# Fitting a helical minibinder to a Brevibacillus RNA methyltransferase

A binder at this site has to cover greasy side chains that lie right beside charged ones. Burying the former is usually favorable, but taking water away from the latter is costly unless they get a polar partner. The target is ribosomal RNA large subunit methyltransferase H from Brevibacillus, and the binder has 65 residues.

Target sequence: MEMTVLTVGKMKDQSLRAGIEAYSNRLSVFCKMQIIEIPEEQLSDKMQAADIEKRRNDEGERILSHLTPEHYVMALSMKGRLWTPKRLSNEMERLSAKGQSQIAFVIAGALGLSEAVLDRSNEQLTISQKVFPHQLARLVLLERVYRAFQLSLGESI

Starting binder: MSLEEFFIEFIKYFIDYVEEKDDPSPEEIFKAFKIFQKLFRKYVKNGGDGPDLEDFKAKFKEKVQ

Backbone model:
């Protein structure tokens, strides 16, 4: 199984980047892991709603350019249902059993996800009801995915 | 404890801390994150020569109070 994390914005903090690498190394035991940082559109105080929508759509097209028809796309959205590590474990097992080999998680930037990205997504979910700082979202996701794989191993015993 | 193992455990500790709090405000979570980030940077900067994981957890608890 391959997992791709498409996340808007660069992780600039080197210590947090080292944490991301640590999780990626641990997850490589379970799956082929890839993290792709999508360039973030800048906002200004003078932008109109139409300007913001255009930038959101431009971000969306960059996200979509990394997706193929073979990807099962999970969009992280506050509108989505809360997925516990147990729910994520069960869904990954279900997808694997159906021969789905490529999962893509999509994490928005400050502009949110475009309609095109949401329309492409197979699921919309949230991984926490708490409001974590945006730059931490990818780490929270990686922790949740790691915990989900650990639950799958515990259930196999 | 390896650096990789420390990163996994300390990040997990922070996430659990936030998840276990009763109705924290976004501001409270942000303040706790800044404390976490400073401690995490310090460990990375020291290349693992610093205090162990339990010492960092204790320092985090002290600073968030």
């Amino acid at each position: 199984m391959e997992m791709t994390v498409l996340t808007v914005g660069k992780m600039k903090d080197q210590s947090l980047r080292a944490g991301i690498e640590a999780y990626s190394n641990r997850l490589s035991v379970f799956c082929k892991m890839q993290i792709i940082e999508i360039p973030e559109e800048q906002l200004s105080d003078k932008m109109q709603a139409a300007d913001i929508e255009k930038r959101r759509n431009d971000e969306g097209e960059r996200i979509l350019s990394h997706l193929t028809p073979e990807h099962y796309v999970m969009a992280l959205s506050m509108k989505g249902r809360l997925w516990t590590p147990k729910r994520l474990s069960n869904e990954m097992e279900r997808l694997s059993a159906k021969g789905q080999s490529q999962i893509a998680f999509v994490i928005a930037g400050a502009l949110g996800l475009s309609e095109a990205v949401l329309d492409r997504s197979n699921e919309q979910l949230t991984i926490s009801q708490k409001v974590f700082p945006h730059q931490l979202a990818r780490l929270v996701l990686l922790e949740r995915v790691y915990r989900a794989f650990q639950l799958s191993l515990g259930e196999s015993i | 404890m390896s650096l990789e193992e420390f990163f996994i455990e300390f990040i997990k500790y922070f996430i659990d801390y936030v998840e276990e709090k009763d109705d924290p405000s976004p501001e409270e979570i942000f303040k706790a994150f800044k404390i976490f980030q400073k401690l995490f940077r310090k460990y990375v900067k020291n290349g693992g020569d610093g205090p162990d994981l339990e010492d960092f957890k204790a320092k985090f608890k002290e600073k968030v109070q």

All structures and outcomes here are computed, so better and worse refer to predicted interfaces rather than measured affinities.

At the start, binder helix 1 runs across the target's Tyr23, Leu139 and Val140, near its charged Arg26, Glu143, Arg144 and Arg147. The binder's connecting loop meets target Lys130, and helix 2 reaches from target Pro133 to Asp13. Each mutant is built on the running best and compared with it.

## Helix 2 and its neighbors

The mutant combining F14E, F40W and R41N is predicted to lower affinity sharply. It has no reliable bound model, so only the old contacts can guide us. Binder Phe14 in helix 1 covers target Phe132 and Leu136, while in helix 2 Phe40 lies on target Ser15, Leu16 and Gly19, and Arg41 pairs with target Asp13. Putting a charge on a hydrophobic patch, enlarging a ring and removing a salt bridge could each contribute.

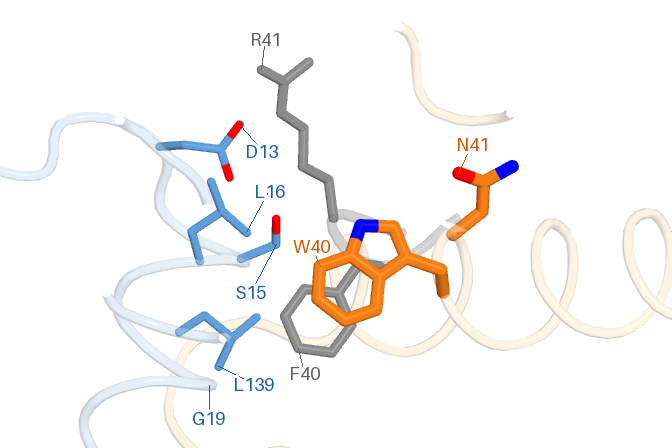
F40W and R41N near target Asp13, Ser15, Leu16 and Gly19, with old side chains gray, new ones orange and target residues blue. In every panel, a dashed line is a polar contact in that particular model; the discussion ignores those that don't recur across predictions.

Introduced near the start of helix 2, P26K leaves predicted affinity about the same. The proline only grazes target Val131, whereas lysine packs against it. Meanwhile, binder Ile29 loses that valine and Val18 loses a backbone hydrogen bond to target Lys130, so gains and losses may cancel. The mutation is not kept.

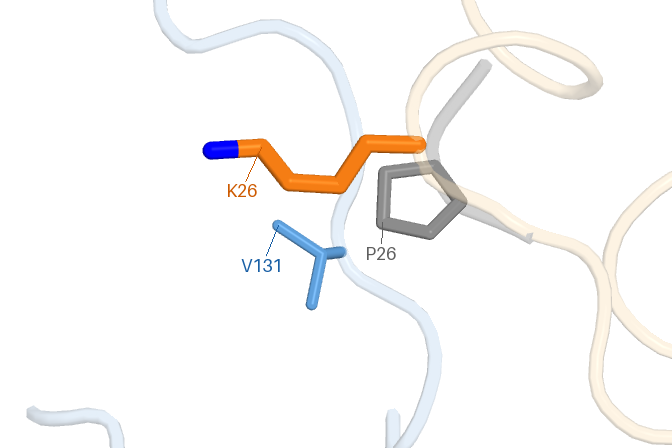
P26K beside target Val131.

Carrying F40Y, the binder is predicted to bind better and becomes the running best. Surprisingly, the tyrosine makes no consistent target contact, giving up the phenylalanine's hold on Ser15, Leu16 and Gly19. Binder Ile11, Lys12 and Pro26 gain packing on target Glu143, Arg147 and Pro133, respectively, while binder Phe7 leaves target Ala18 and Ala22, and Ile11 leaves target Gly19. The more polar ring may favor a different seating of the binder, which would make its benefit indirect.

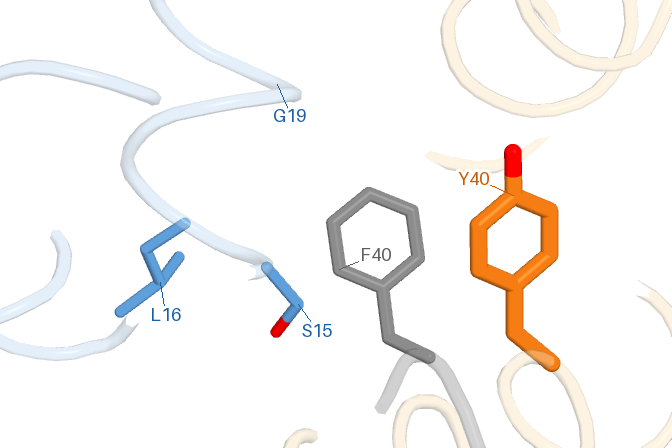
F40Y with target Ser15, Leu16 and Gly19.

Against this running best, Q37V in helix 2 comes out equivalent in the prediction. Glutamine hydrogen-bonds to target Asp13 and Ser15, while valine packs on target Leu16 instead, and other contacts shift in both directions. This edge appears to accept either chemistry. Gln37 stays.

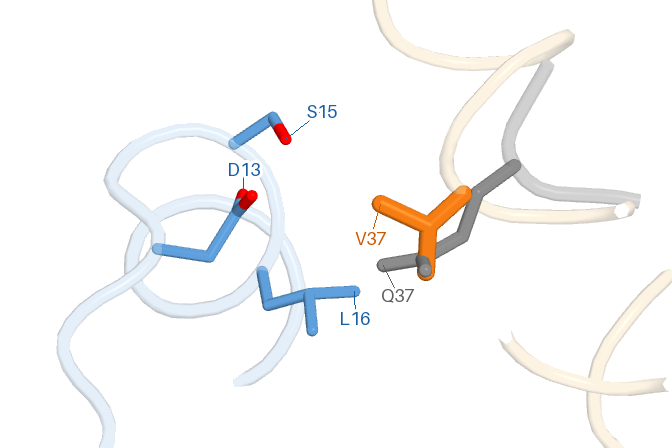
Q37V with target Asp13, Ser15 and Leu16.

## Helix 1 and the faces beside it

Together, E4R, K12E and I29L cause a large drop in predicted affinity. In helix 1, the new Arg4 still touches target Ala22 but cannot replace glutamate's salt bridge to target Arg26. Position 12 trades packing on target Arg147 for a negative charge near target Glu143. In helix 2, Leu29 only brushes the target loop, where isoleucine packs on Phe132 and Pro133. Each looks unfavorable, but their shares cannot be separated.

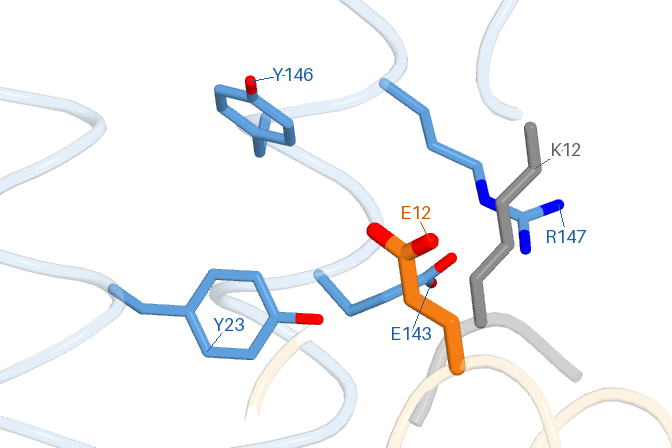
K12E among target Tyr23, Glu143, Tyr146 and Arg147.

With E4L, V18R and F33H introduced, predicted affinity is severely compromised, and no convincing bound arrangement emerges. Leucine cannot maintain the binder's salt bridge to target Arg26. Binder Val18 normally packs on target Lys130 and Phe132, where arginine would bring like charges together. Binder Phe33 covers target Leu16, Leu136 and Leu139, a greasy cluster that probably suits histidine less well.

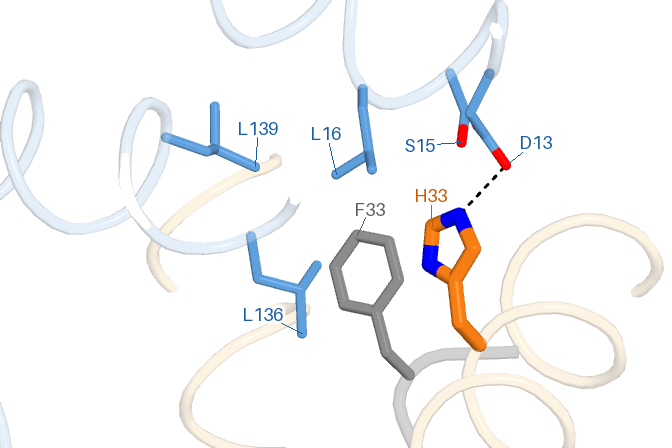
F33H with target Leu16, Leu136 and Leu139.

A binder carrying I8L, D16N and P26Y is expected to bind far worse than the running best. Ile8 in helix 1 reaches target Ala22, Tyr23, Arg26 and Tyr146, but leucine keeps only Tyr23 and Arg26 and loses a backbone hydrogen bond. Neutral Asn16 gives up the salt bridge to target Arg147, and Tyr26 retains target Pro133 but not Val131. Helix 1 loses further packing, suggesting a generally poorer fit.

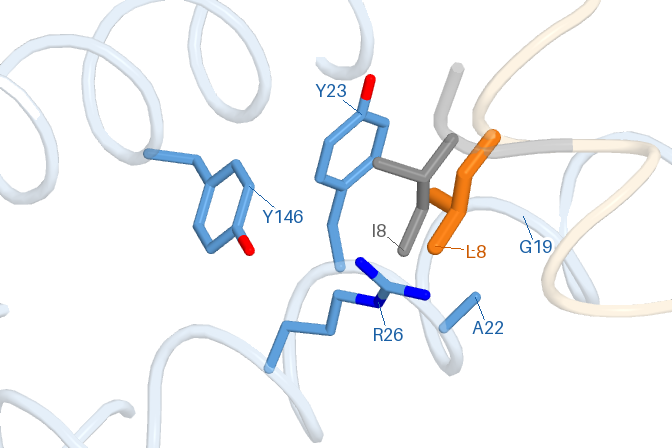
I8L with target Ala22, Tyr23, Arg26 and Tyr146.

Set against the running best, K12S, P24V and F30M come out better in the prediction, and all three are carried forward. Lys12 had placed a positive charge against target Arg147. The small, neutral serine hydrogen-bonds to target Glu143 and makes a backbone hydrogen bond with Arg147. Loop residue Val24 keeps proline's packing on target Lys130, and Met30 in helix 2 holds target Pro133 while exchanging Gln135 for Leu136. Serine offers an attractive explanation, although no mutant tests it alone.

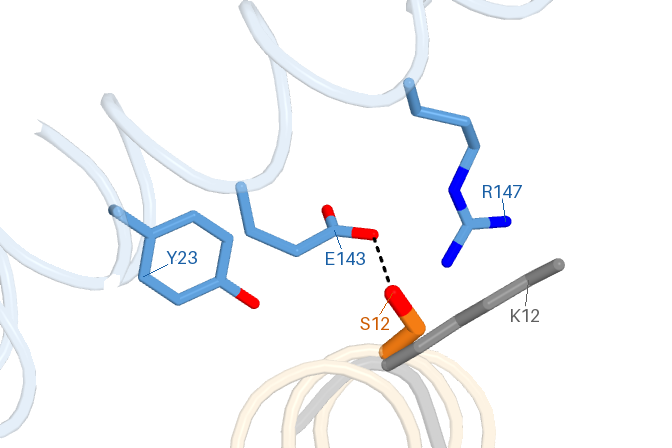
K12S with target Tyr23, Glu143 and Arg147.

## Around the target's Ile127 to Pro133 loop

The helix 2 combination P26H, I29M and M30A strongly reduces predicted affinity. His26 keeps target Pro133 but loses Val131, and Met29 shifts from target Phe132 and Pro133 to Val131 and Phe132. Ala30 no longer reaches target Pro133 or Leu136. Thinner hydrophobic cover around Pro133 is a plausible cause.

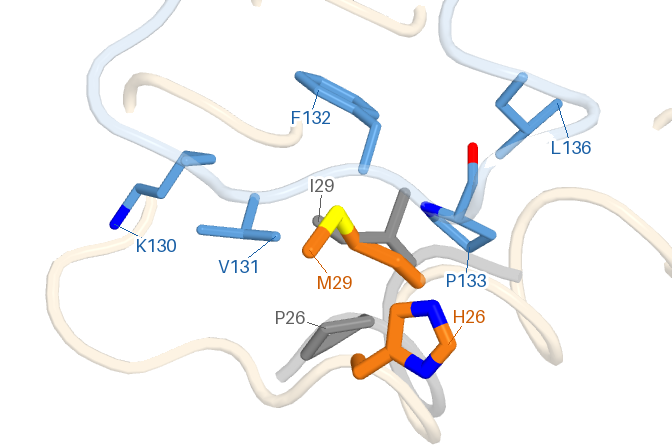
I29M and P26H with target Val131, Phe132 and Pro133.

Placed at the end of helix 1, E19Y weakens predicted affinity. Glutamate hydrogen-bonds to target Ser128 and forms a salt bridge with Arg144. Tyrosine packs on Ser128 and hydrogen-bonds to the backbone of target Ile127, but cannot balance the arginine's charge. As a lone mutation, this is the clearest evidence that a particular salt bridge matters.

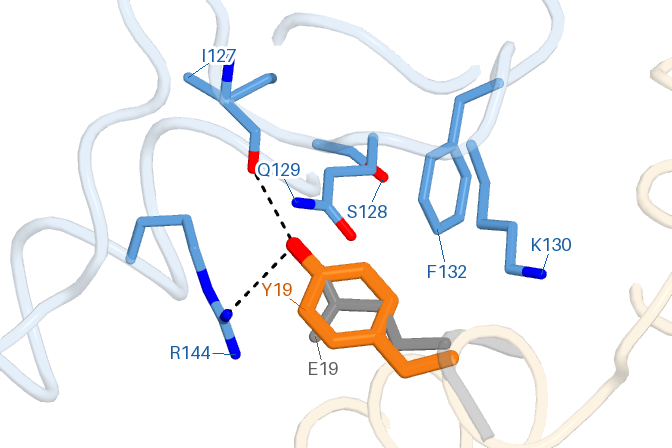
E19Y with target Ile127, Ser128 and Arg144.

With P26Q, the binder is predicted to bind like the running best. Glutamine preserves proline's contacts with target Val131 and Pro133 and adds Phe132, without an evident benefit. As with lysine earlier, a flexible side chain seems acceptable here. Pro26 remains.

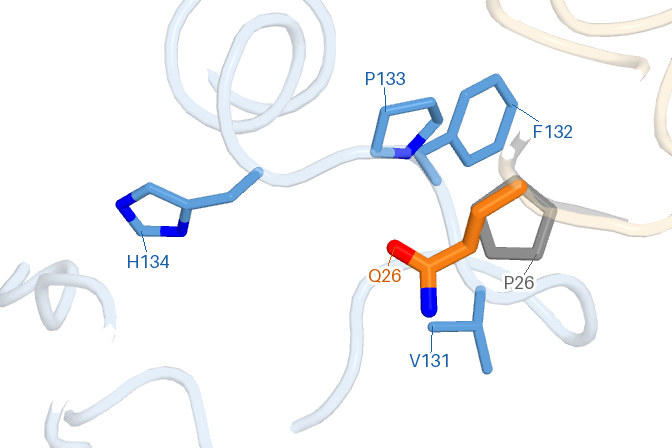
P26Q beside target Val131, Phe132 and Pro133.

## Along helix 1 and into the binder's loop

Compared with the running best, S2T, E5D and D23E are computed to be equivalent and are not adopted. Binder Thr2 and Glu23, both in loops, make no lasting target contact, and their predecessors made little or none. Asp5 gains a salt bridge to target Arg26 as binder Glu4 loses its own, so the arginine apparently just changes partners.

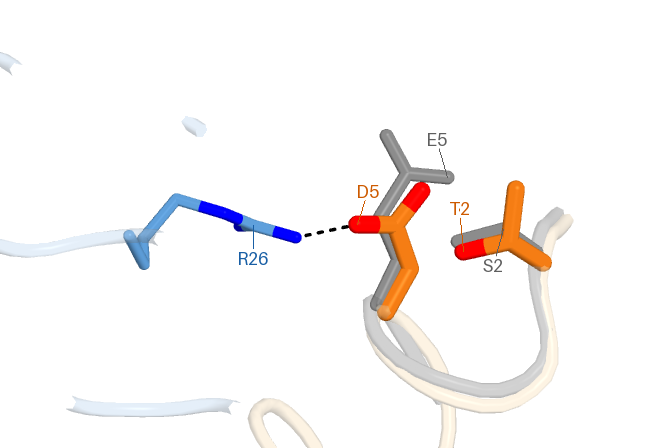
E5D and S2T with target Arg26.

The triple mutation F7I, I11M and I15H brings a large predicted loss of affinity. Binder Phe7 lies on target Gly19, Tyr23 and Leu139, whereas isoleucine reaches only Ala22. Met11 keeps target Tyr23 and Leu139 but loses Glu143. His15 retains target Phe132, leaves Val140 and Glu143, and hydrogen-bonds to Arg144, which loses its salt bridge with binder Glu19. The polar histidine may be disrupting both packing and charge pairing.

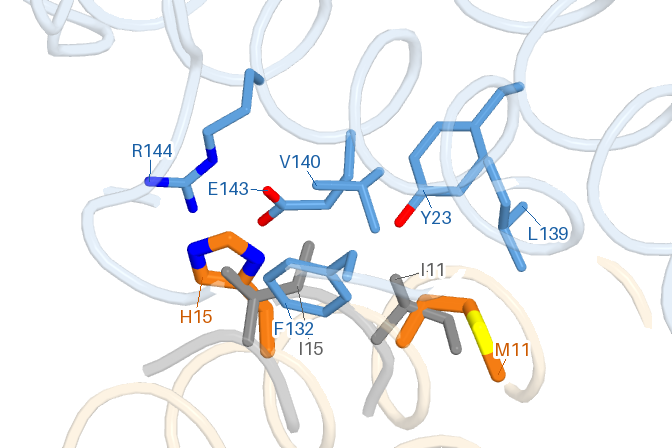
I15H and I11M with target Tyr23, Phe132, Leu139, Val140, Glu143 and Arg144.

Introducing S2A, F7L and I15L conserves predicted affinity, and the running best stands. Ala2 has no regular target contact, and Leu7 moves to target Ala18 and Ala22. Leu15 reproduces isoleucine's packing on target Phe132, Val140 and Glu143. Position 7 also leaves its old partners in the previous mutant, so this comparison casts more suspicion on histidine at 15, without clearing Met11 or Ile7.

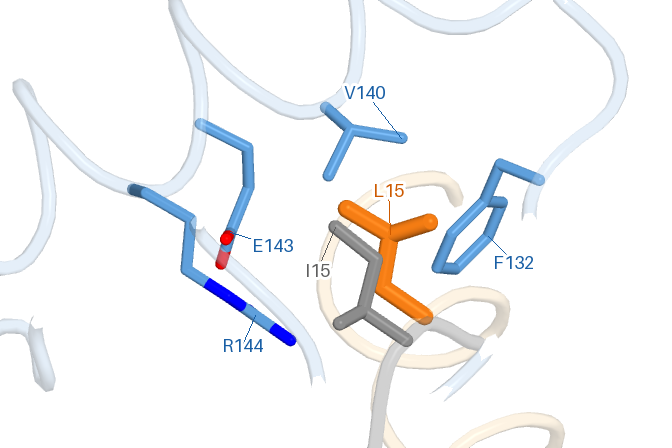
I15L with target Phe132, Val140, Glu143 and Arg144.

Carrying S12D, D16E and K21E, the binder is predicted to bind worse. Asp12 gains a salt bridge to target Arg147, but replaces serine's hydrogen bond to target Glu143 with a likely repulsion. The longer Glu16 loses aspartate's salt bridge to Arg147. Loop residue Glu21 keeps the backbone hydrogen bond to target Lys130, which needs no particular side chain. The helix 1 mutations are therefore the likelier cause.

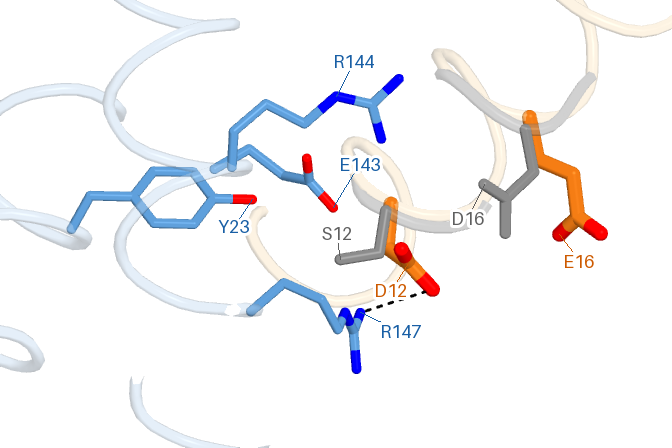
S12D and D16E with target Glu143, Arg144 and Arg147.

Relative to the running best, D22E in the binder's loop is predicted to be equivalent and is not retained. Both acids barely reach target Lys130, so an extra methylene has little to affect.

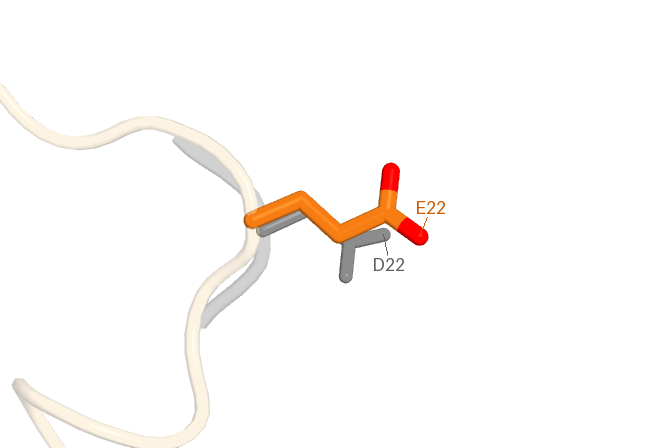
D22E, with no target residue close enough to be drawn.

## The whole interface

The best design overall carries K12S, P24V, F30M and F40Y. It is predicted to bind better than the start, with a confidently modelled interface.

Final binder: MSLEEFFIEFISYFIDYVEEKDDVSPEEIMKAFKIFQKLYRKYVKNGGDGPDLEDFKAKFKEKVQ

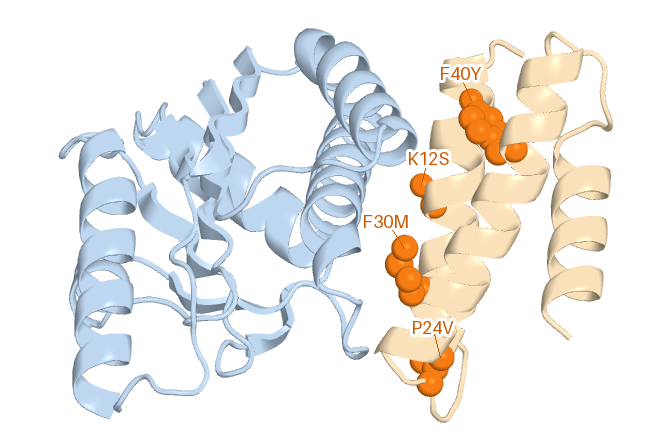
The final complex, with the target pale blue, the binder pale orange and side chains that differ from the start as orange spheres.

The predictions favor a hydrophobic core on helix 1, with binder Ile8 and Ile11 around target Tyr23, Ile or Leu at 15 over target Val140, and Phe14 and Val18 retained. On helix 2, they favor Ile29 and Met30 around target Pro133, and Phe33 on the target's leucine cluster. Most of this evidence comes from grouped mutations. Tyrosine is preferred to phenylalanine at 40, despite lacking a steady contact.

Around that core, the models favor acids facing the target's arginines: binder Glu19 for Arg144, Asp16 for Arg147, and position 4 or 5 for Arg26. Binder position 12, between target Glu143 and Arg147, appears best served by a small, neutral hydrogen bonder such as serine. Positions 2, 22, 23, 26 and 37 tolerate some variation. The predictions argue against acids at 12, polar residues in the hydrophobic core, shrinking position 30 to alanine, and trading the Glu19 salt bridge for aromatic packing.